# Side-chain replacements in a minibinder against an NMDAR2C subunit

The target is annotated as an N-methyl-D-aspartate receptor NMDAR2C subunit from Gammaproteobacteria, and this sequence may be one domain of it: MSALQKRWNRVVAPLLPNPQATWQQLASRYNEPHRHYHTLDHVAACLNWLDQYHHLAEDPLCLELALWAHDVIYDPRATDNEARSADWFAQHFADSTLTNTQRNRVHALILATIHPHPPTDPDMALLQDIDLSILGADAKLYDRYEGWIRQEYDFVPEAAFRKGRSAVLQSFQDQDVIYHTADLREKLELPARENLSRALENLRD

The starting binder has 73 residues: MSRPGATKEQQERIVKSRREVAELLREFGEDEHKAMTDTLLDLLDEVDEAPDEELDDAIDDLEEFIIIFLGEV

In silico complex, binder last:
Amino acid sequence: MSALQKRWNRVVAPLLPNPQATWQQLASRYNEPHRHYHTLDHVAACLNWLDQYHHLAEDPLCLELALWAHDVIYDPRATDNEARSADWFAQHFADSTLTNTQRNRVHALILATIHPHPPTDPDMALLQDIDLSILGADAKLYDRYEGWIRQEYDFVPEAAFRKGRSAVLQSFQDQDVIYHTADLREKLELPARENLSRALENLRD
Amino acid sequence: MSRPGATKEQQERIVKSRREVAELLREFGEDEHKAMTDTLLDLLDEVDEAPDEELDDAIDDLEEFIIIFLGEV
């Protein structure tokens, strides 16, 4: 049993009568052959960031559940993946021991991964910043990440991909701050600006 | 409103894309997303202005941009 599966079982065991059944559906989704970045490795990286900044979380359970589910539905041809992921969570946790407030909170947190959506509270800011932590990775990892994104959009012609991807990355460059959690901004803001500048130069045509 | 010369299928794609553009412009402030806003408006103009034989390409360009921009980072 993988470390991720053990973590899922530990967190979800008090919530669902059969956490293994829901794990199999979630893992099957994250193992889809079109995924190159949006895999369980991305979820694991997000959970590692949550562990490092656990002390900033007001509701770490809702944050963790949102991180597990936020990319569970991922069709690169669709424009509503976050909404479908939020609905996936609501459906699979409808009969959970979570309160209605907790279920609605996780649903809202998953929707908050629609970028660039301004955070409304510190936990939403932390979630969004964790999801965007790849922007502030070292240059080698960031350049691999751009390659993985290109593979996920392999059905898009090169010129169209360059135009669309440039607009996404420029949108982050145009914001006053990328990261709204002070500790993550201190660590990641400058590396992210450098990665975005380099990627935008590489996309220029 | 329909785009003259569009097939039923092309018109359905245009309507869907126009709804998505309206949502993007409403949700994301124009000044902070000028590259996105300018590109979306240009692509909409291309759909409206394209000769009928080029309309599929114009719709494809608009749909592809929306997909990439709304895609997960």
């Amino acid at each position: 049993m993988s470390a991720l599966q053990k973590r899922w079982n530990r967190v979800v065991a008090p919530l669902l009568p059969n956490p293994q059944a829901t794990w199999q559906q979630l893992a099957s989704r994250y193992n889809e052959p079109h995924r190159h970045y949006h895999t369980l490795d991305h979820v694991a990286a997000c959970l590692n960031w949550l562990d490092q900044y656990h002390h900033l979380a007001e509701d770490p359970l809702c944050l963790e559940l949102a991180l597990w589910a936020h990319d569970v539905i991922y069709d690169p041809r669709a424009t509503d993946n976050e909404a479908r992921s939020a609905d996936w969570f609501a459906q699979h946790f409808a009969d959970s021991t979570l309160t209605n407030t907790q279920r609605n909170r996780v649903h809202a947190l998953i929707l908050a991964t629609i970028h660039p959506h301004p955070p409304t509270d510190p936990d939403m800011a932390l979630l969004q910043d964790i999801d965007l932590s790849i922007l502030g990775a070292d240059a080698k990892l960031y350049d691999r990440y751009e390659g993985w994104i290109r593979q996920e959009y392999d059905f898009v012609p090169e010129a169209a991909f360059r135009k669309g991807r440039s607009a996404v990355l420029q949108s982050f460059q145009d914001q006053d701050v990328i990261y709204h959690t002070a500790d993550l901004r201190e660590k990641l803001e400058l590396p992210a600006r450098e990665n975005l500048s380099r990627a935008l130069e590489n996309l220029r045509d | 409103m329909s785009r003259p010369g569009a097939t039923k299928e092309q018109q359905e794609r245009i309507v869907k894309s126009r709804r998505e553009v309206a949502e993007l412009l409403r949700e994301f402030g124009e000044d902070e997303h000028k590259a996105m806003t300018d590109t979306l408006l240009d692509l909409l103009d291309e759909v409206d202005e394209a000769p009928d034989e080029e309309l599929d390409d114009a719709i494809d360009d608009l749909e592809e941009f929306i997909i990439i921009f709304l895609g997960e980072v």

One side of the site is a helical stretch of the target that includes A160, F161, G164, A167, V168 and F172, with Y153 and V156 nearby. Target loops supply H38, Y74, R77, T79, H115 and P116. The binder meets this surface mainly with its third helix and tail, residues 64 to 73, with further contacts from its first two helices and the loop between them. All structures and effects on binding described here are computed, not measured.

## Candidate 1: F28->G

The F28->G replacement is predicted to leave affinity about the same. F28, in the binder's first helix, rests against target H115 and P116, while glycine makes no lasting contact. The ring apparently contributes little here, despite touching the target. The starting design remains the template, meaning the best design so far, on which each new candidate is built.

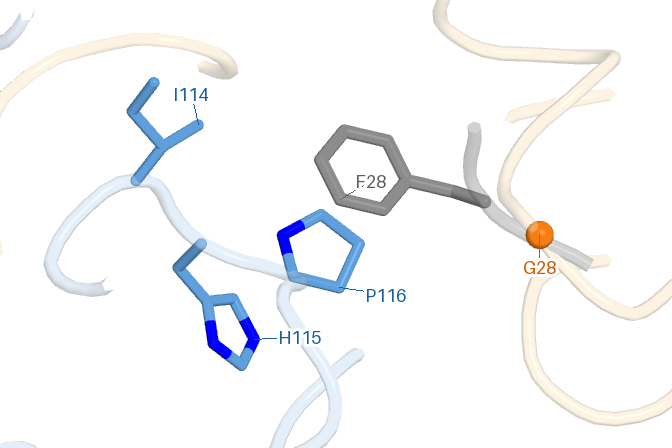
F28->G, with the old side chain in gray, the new residue in orange and target I114, H115 and P116 in blue. Dashes in these pictures mark polar contacts in a single prediction; a bond that most other predictions lack is treated as absent in the text.

## Candidate 2: I68->N

With I68->N, affinity is expected to decrease. I68, in the binder's third helix, sits among target Y153, V156, F161 and G164. The asparagine variant cannot be placed reliably on the target, plausibly because an amide is costly to bury in such nonpolar surroundings. The template keeps I68.

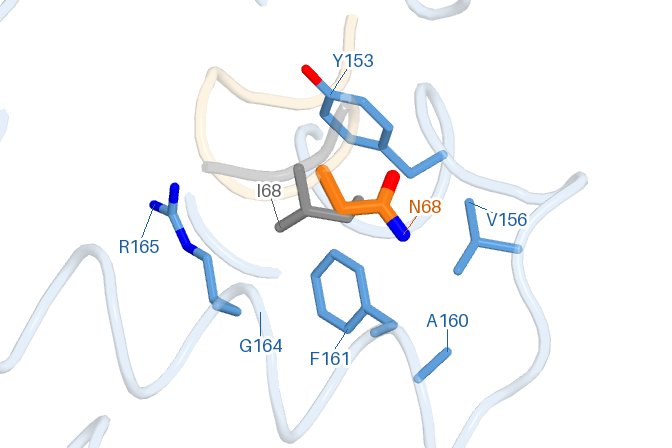
I68->N laid onto the earlier design's pose, with target Y153, V156, F161 and G164.

## Candidate 3: F69->D

The F69->D form of the binder is predicted to grip the target less tightly. Binder F69 covers target A167 and V168, and with aspartate no dependable binding mode emerges. A short, charged side chain is probably a poor cover for those hydrocarbon groups, and F69 stays.

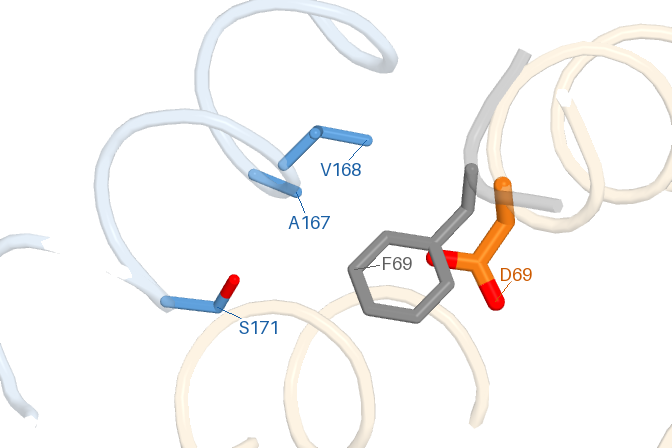
F69->D beside target A167, V168 and S171.

## Candidate 4: E27->R

Modelled binding improves with E27->R. In the binder's first helix, E27 only grazes target H117, whereas arginine hydrogen-bonds to the backbone of target H115. Arginine is longer and can donate to a carbonyl, which may explain the gain. Binder H33 loses contact with target P116, and binder A35 with target Q170, but this candidate still becomes the template.

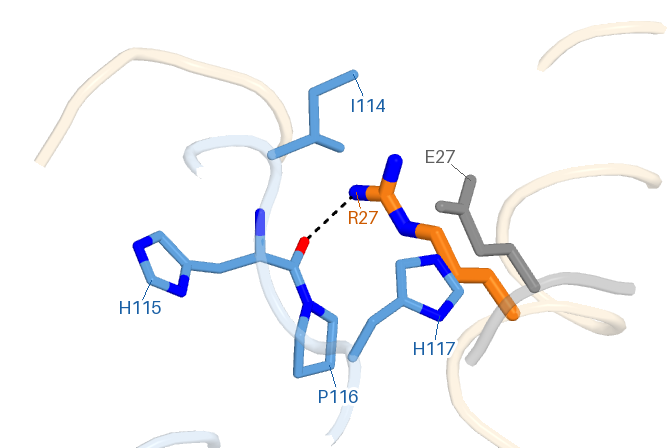
E27->R next to target I114, H115, P116 and H117.

## Candidate 5: I68->E

The I68->E replacement severely compromises predicted affinity. In the template, I68 touches target Y153, V156, F161, G164 and R165; the glutamate variant has no trustworthy placement. Target R165 might look like a salt-bridge partner, but the cost of burying a charge probably dominates. The replacement is dropped.

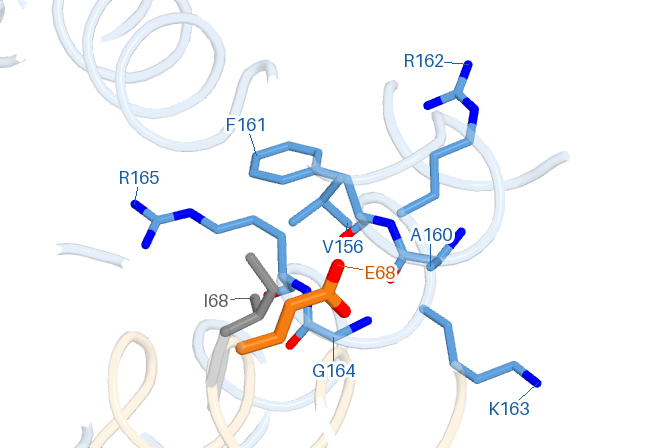
I68->E overlaid on the earlier design's pose, with target V156, F161, G164 and R165.

## Candidate 6: L70->A

With L70->A, affinity is expected to increase. Both leucine and alanine at this third-helix position touch target T79, while binder I67 trades target Y153 for F155. A smaller side chain may let the helix settle differently, although the contacts give no clear reason for the gain. A70 joins R27 in the template.

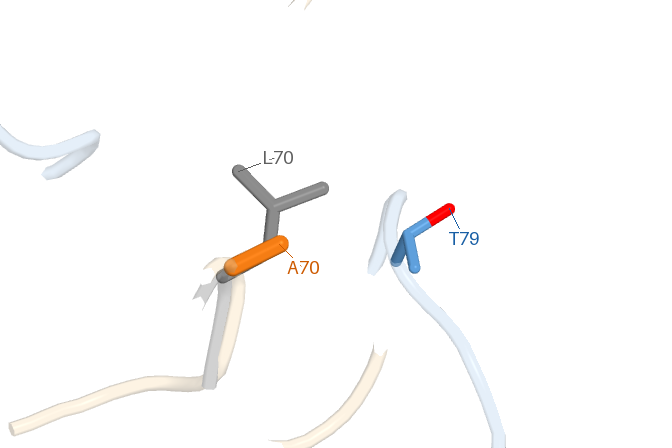
L70->A beside target T79.

## Candidate 7: V73->W

The V73->W form grips the target about as tightly in the model. The binder's terminal valine lies against target L132 and F172, and its backbone hydrogen-bonds to target H38. Tryptophan keeps F172 and reaches target H115, V168 and S171, but the H38 bond goes, as does the one from binder E20 to target T79. Gains and losses seem to cancel, and the template keeps valine.

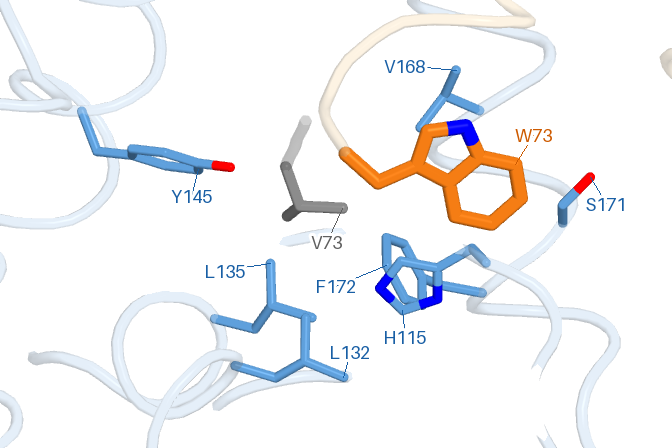
V73->W among target H115, L132, V168, S171 and F172.

## Candidate 8: I67->R

Predicted binding worsens sharply with I67->R. Binder I67 leans on target R77 and F155, and the arginine variant finds no convincing fit. A likely reason is that it removes compact nonpolar packing and puts a positive charge next to target R77. I67 is retained.

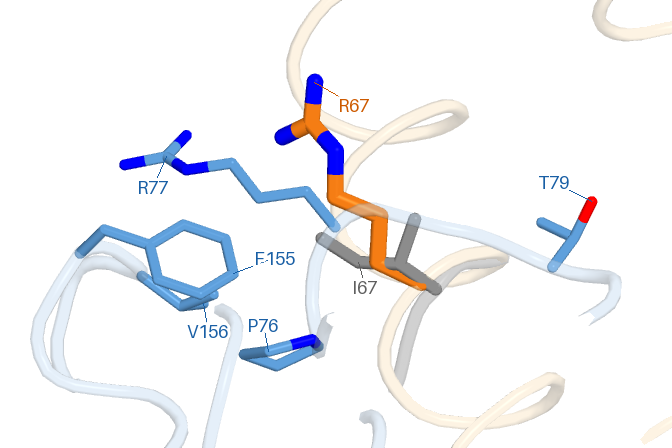
I67->R near target R77, T79, F155 and V156.

## Candidate 9: F65->L

The F65->L replacement greatly boosts predicted affinity. On the third helix, F65 lies across target K163, G164 and A167, while leucine sits on A160 and G164. Elsewhere, binder H33 now touches target P116 and hydrogen-bonds to S171, and binder E32 gains a backbone hydrogen bond to target Q175. Some contacts disappear, including the bond between binder E20 and target T79.

Target G164 has no side chain, so it allows a close approach, and leucine may exploit that better than a rigid ring. L65 goes into the template.

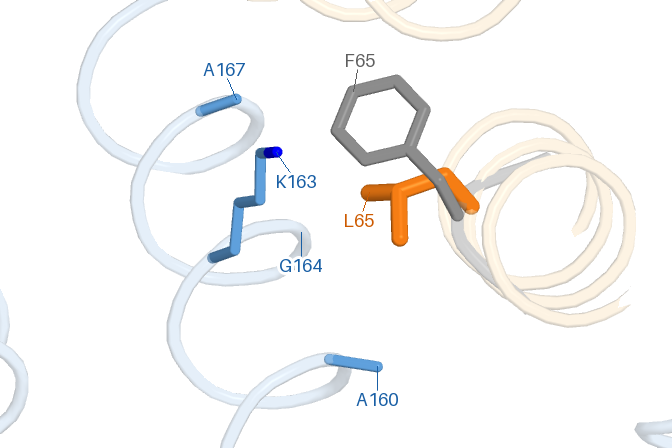
F65->L against target A160, K163, G164 and A167.

## Candidate 10: E20->I + H33->S

With E20->I + H33->S, affinity is expected to fall. Isoleucine firms up the first helix's marginal contact with target T79. In the binder's loop, however, serine hardly reaches target P116 and S171, so the histidine's packing and hydrogen bond are lost, along with the bond from binder E32 to target Q175. The loop is the likelier cause, but neither replacement is tested alone. Neither is kept.

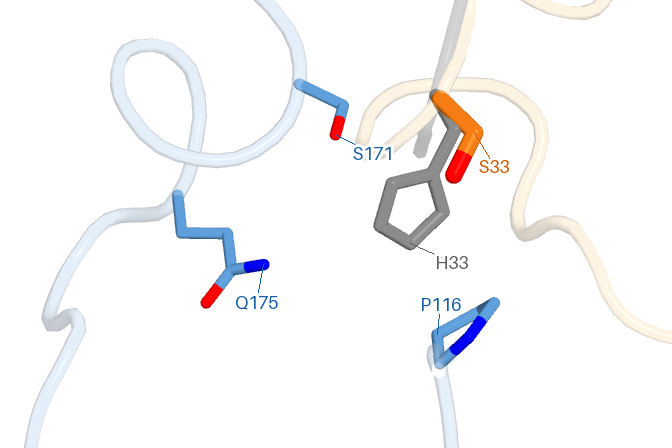
H33->S with target P116, S171 and Q175.

## Candidate 11: E72->Y + V73->A

The E72->Y + V73->A form is predicted to hold the target about as tightly as the template does. Binder E72 only brushes target Y153, whereas tyrosine contacts target H115, P116, V168 and F172. Next door, alanine keeps valine's contact with target F172 but loses L132. The effects could offset each other, or both could be small. The template is unchanged.

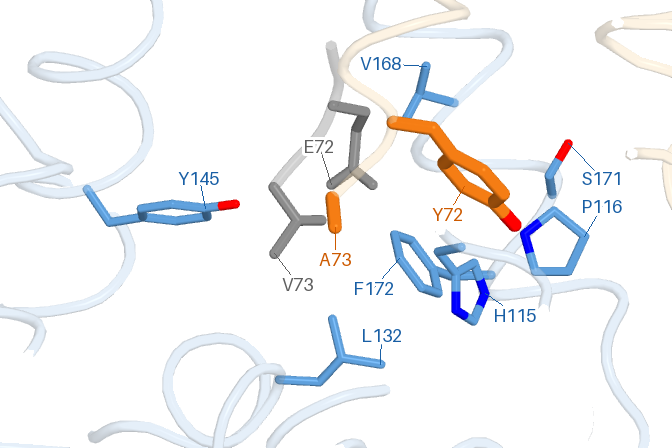
E72->Y + V73->A among target H115, P116, L132, V168 and F172.

## Candidate 12: I68->H + F69->E

Computed binding is far worse with I68->H + F69->E. In the template, I68 meets target Y153, F161 and G164, and F69 meets target G164, A167 and V168. With both made polar, no reliable complex is predicted. Their shares of the loss cannot be separated, but the result fits the earlier polar replacements at each position. Both are discarded.

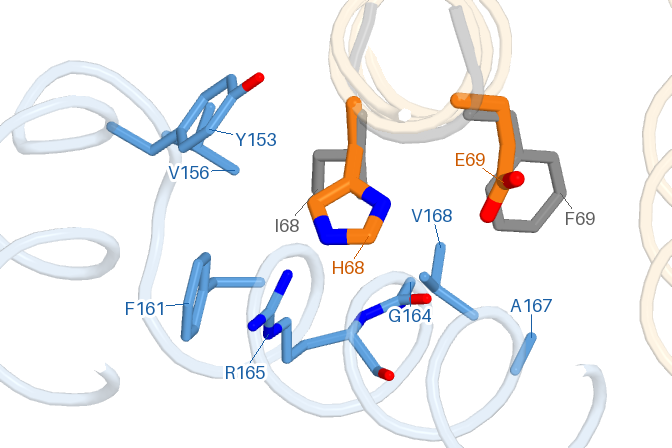
I68->H + F69->E placed on the earlier design's pose, with target Y153, F161, G164, A167 and V168.

## Candidate 13: E72->L

The E72->L replacement has little effect on predicted affinity. In place of glutamate's glancing contact with target Y153, leucine touches target H115 and V168 and makes a backbone hydrogen bond to target R165. The contacts do not explain why this brings no gain. The template stays as it is.

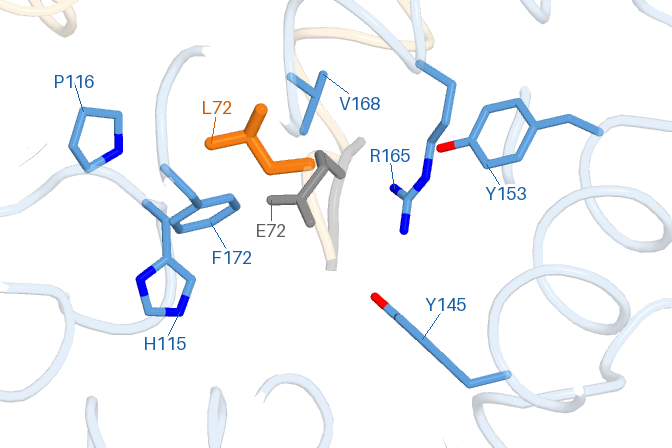
E72->L near target H115, Y153, R165 and V168.

## Candidate 14: E64->Y + E72->S

With E64->Y + E72->S, affinity is expected to rise. Binder E64 touches target P157 and A160, and tyrosine extends that to V156, a nonpolar patch that should suit a ring. In the tail, S72 swaps glutamate's faint contact with target Y153 for packing against target H38 and Y74 and a hydrogen bond to target E82.

In the starting design, E72 lies close to the target's acidic D71 and E82, so a neutral hydroxyl may occupy that spot more comfortably. Either replacement, or both, could account for the gain, and both enter the template.

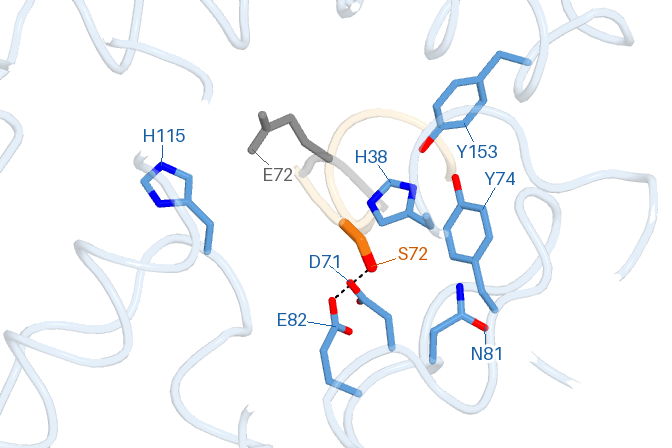
E72->S with target H38, D71, Y74 and E82.

## Candidate 15: I68->A

The I68->A form is predicted to grip far less tightly. Alanine keeps target G164 but no longer reaches Y153 or F161, and more distant contacts shift, including loss of the bond from binder E32 to target Q175. Since alanine adds no polarity, this suggests that the position needs bulk as well as hydrophobicity. I68 stays.

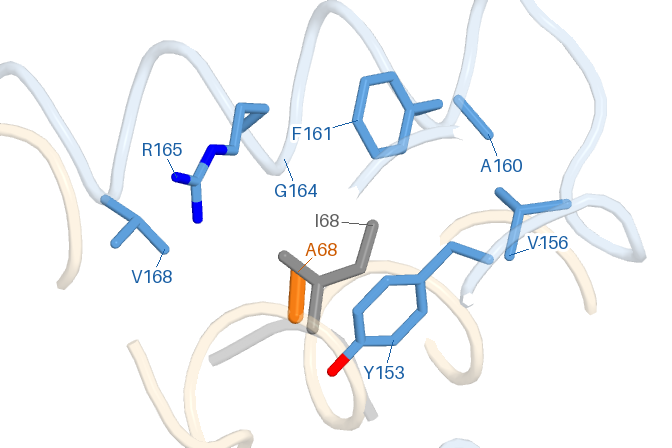
I68->A facing target Y153, F161 and G164.

## The resulting design

The best design carries E27->R + E64->Y + F65->L + L70->A + E72->S, and its predicted binding is far better than that of the starting design: MSRPGATKEQQERIVKSRREVAELLRRFGEDEHKAMTDTLLDLLDEVDEAPDEELDDAIDDLEYLIIIFAGSV

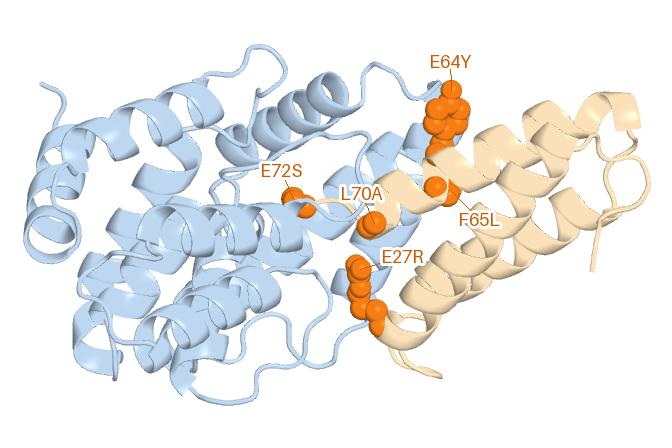
The whole final complex, with the target in pale blue, the binder in pale orange and the side chains that differ from the start as orange spheres.

## What this target wants from a binder

The predictions favor a hydrophobic face on the binder's third helix: I68 against target Y153, F161 and G164, F69 over target A167 and V168, and I67 beside target R77 and F155. Every polar or charged replacement tried at these positions is disfavored, as is shrinking I68 to alanine. Around that core, smaller can be better, with leucine preferred to phenylalanine at binder position 65 and alanine to leucine at 70.

Toward the edges, the predictions favor arginine at binder position 27, by the target's I114 to P116 loop, and tyrosine at 64 together with a small, neutral serine at 72. They also support keeping binder H33, which reaches target S171, although that evidence comes from a double replacement. Binder positions 28 and 73 look tolerant, and the larger hydrophobic side chains tried at 72 and 73 make new contacts without improving predicted binding.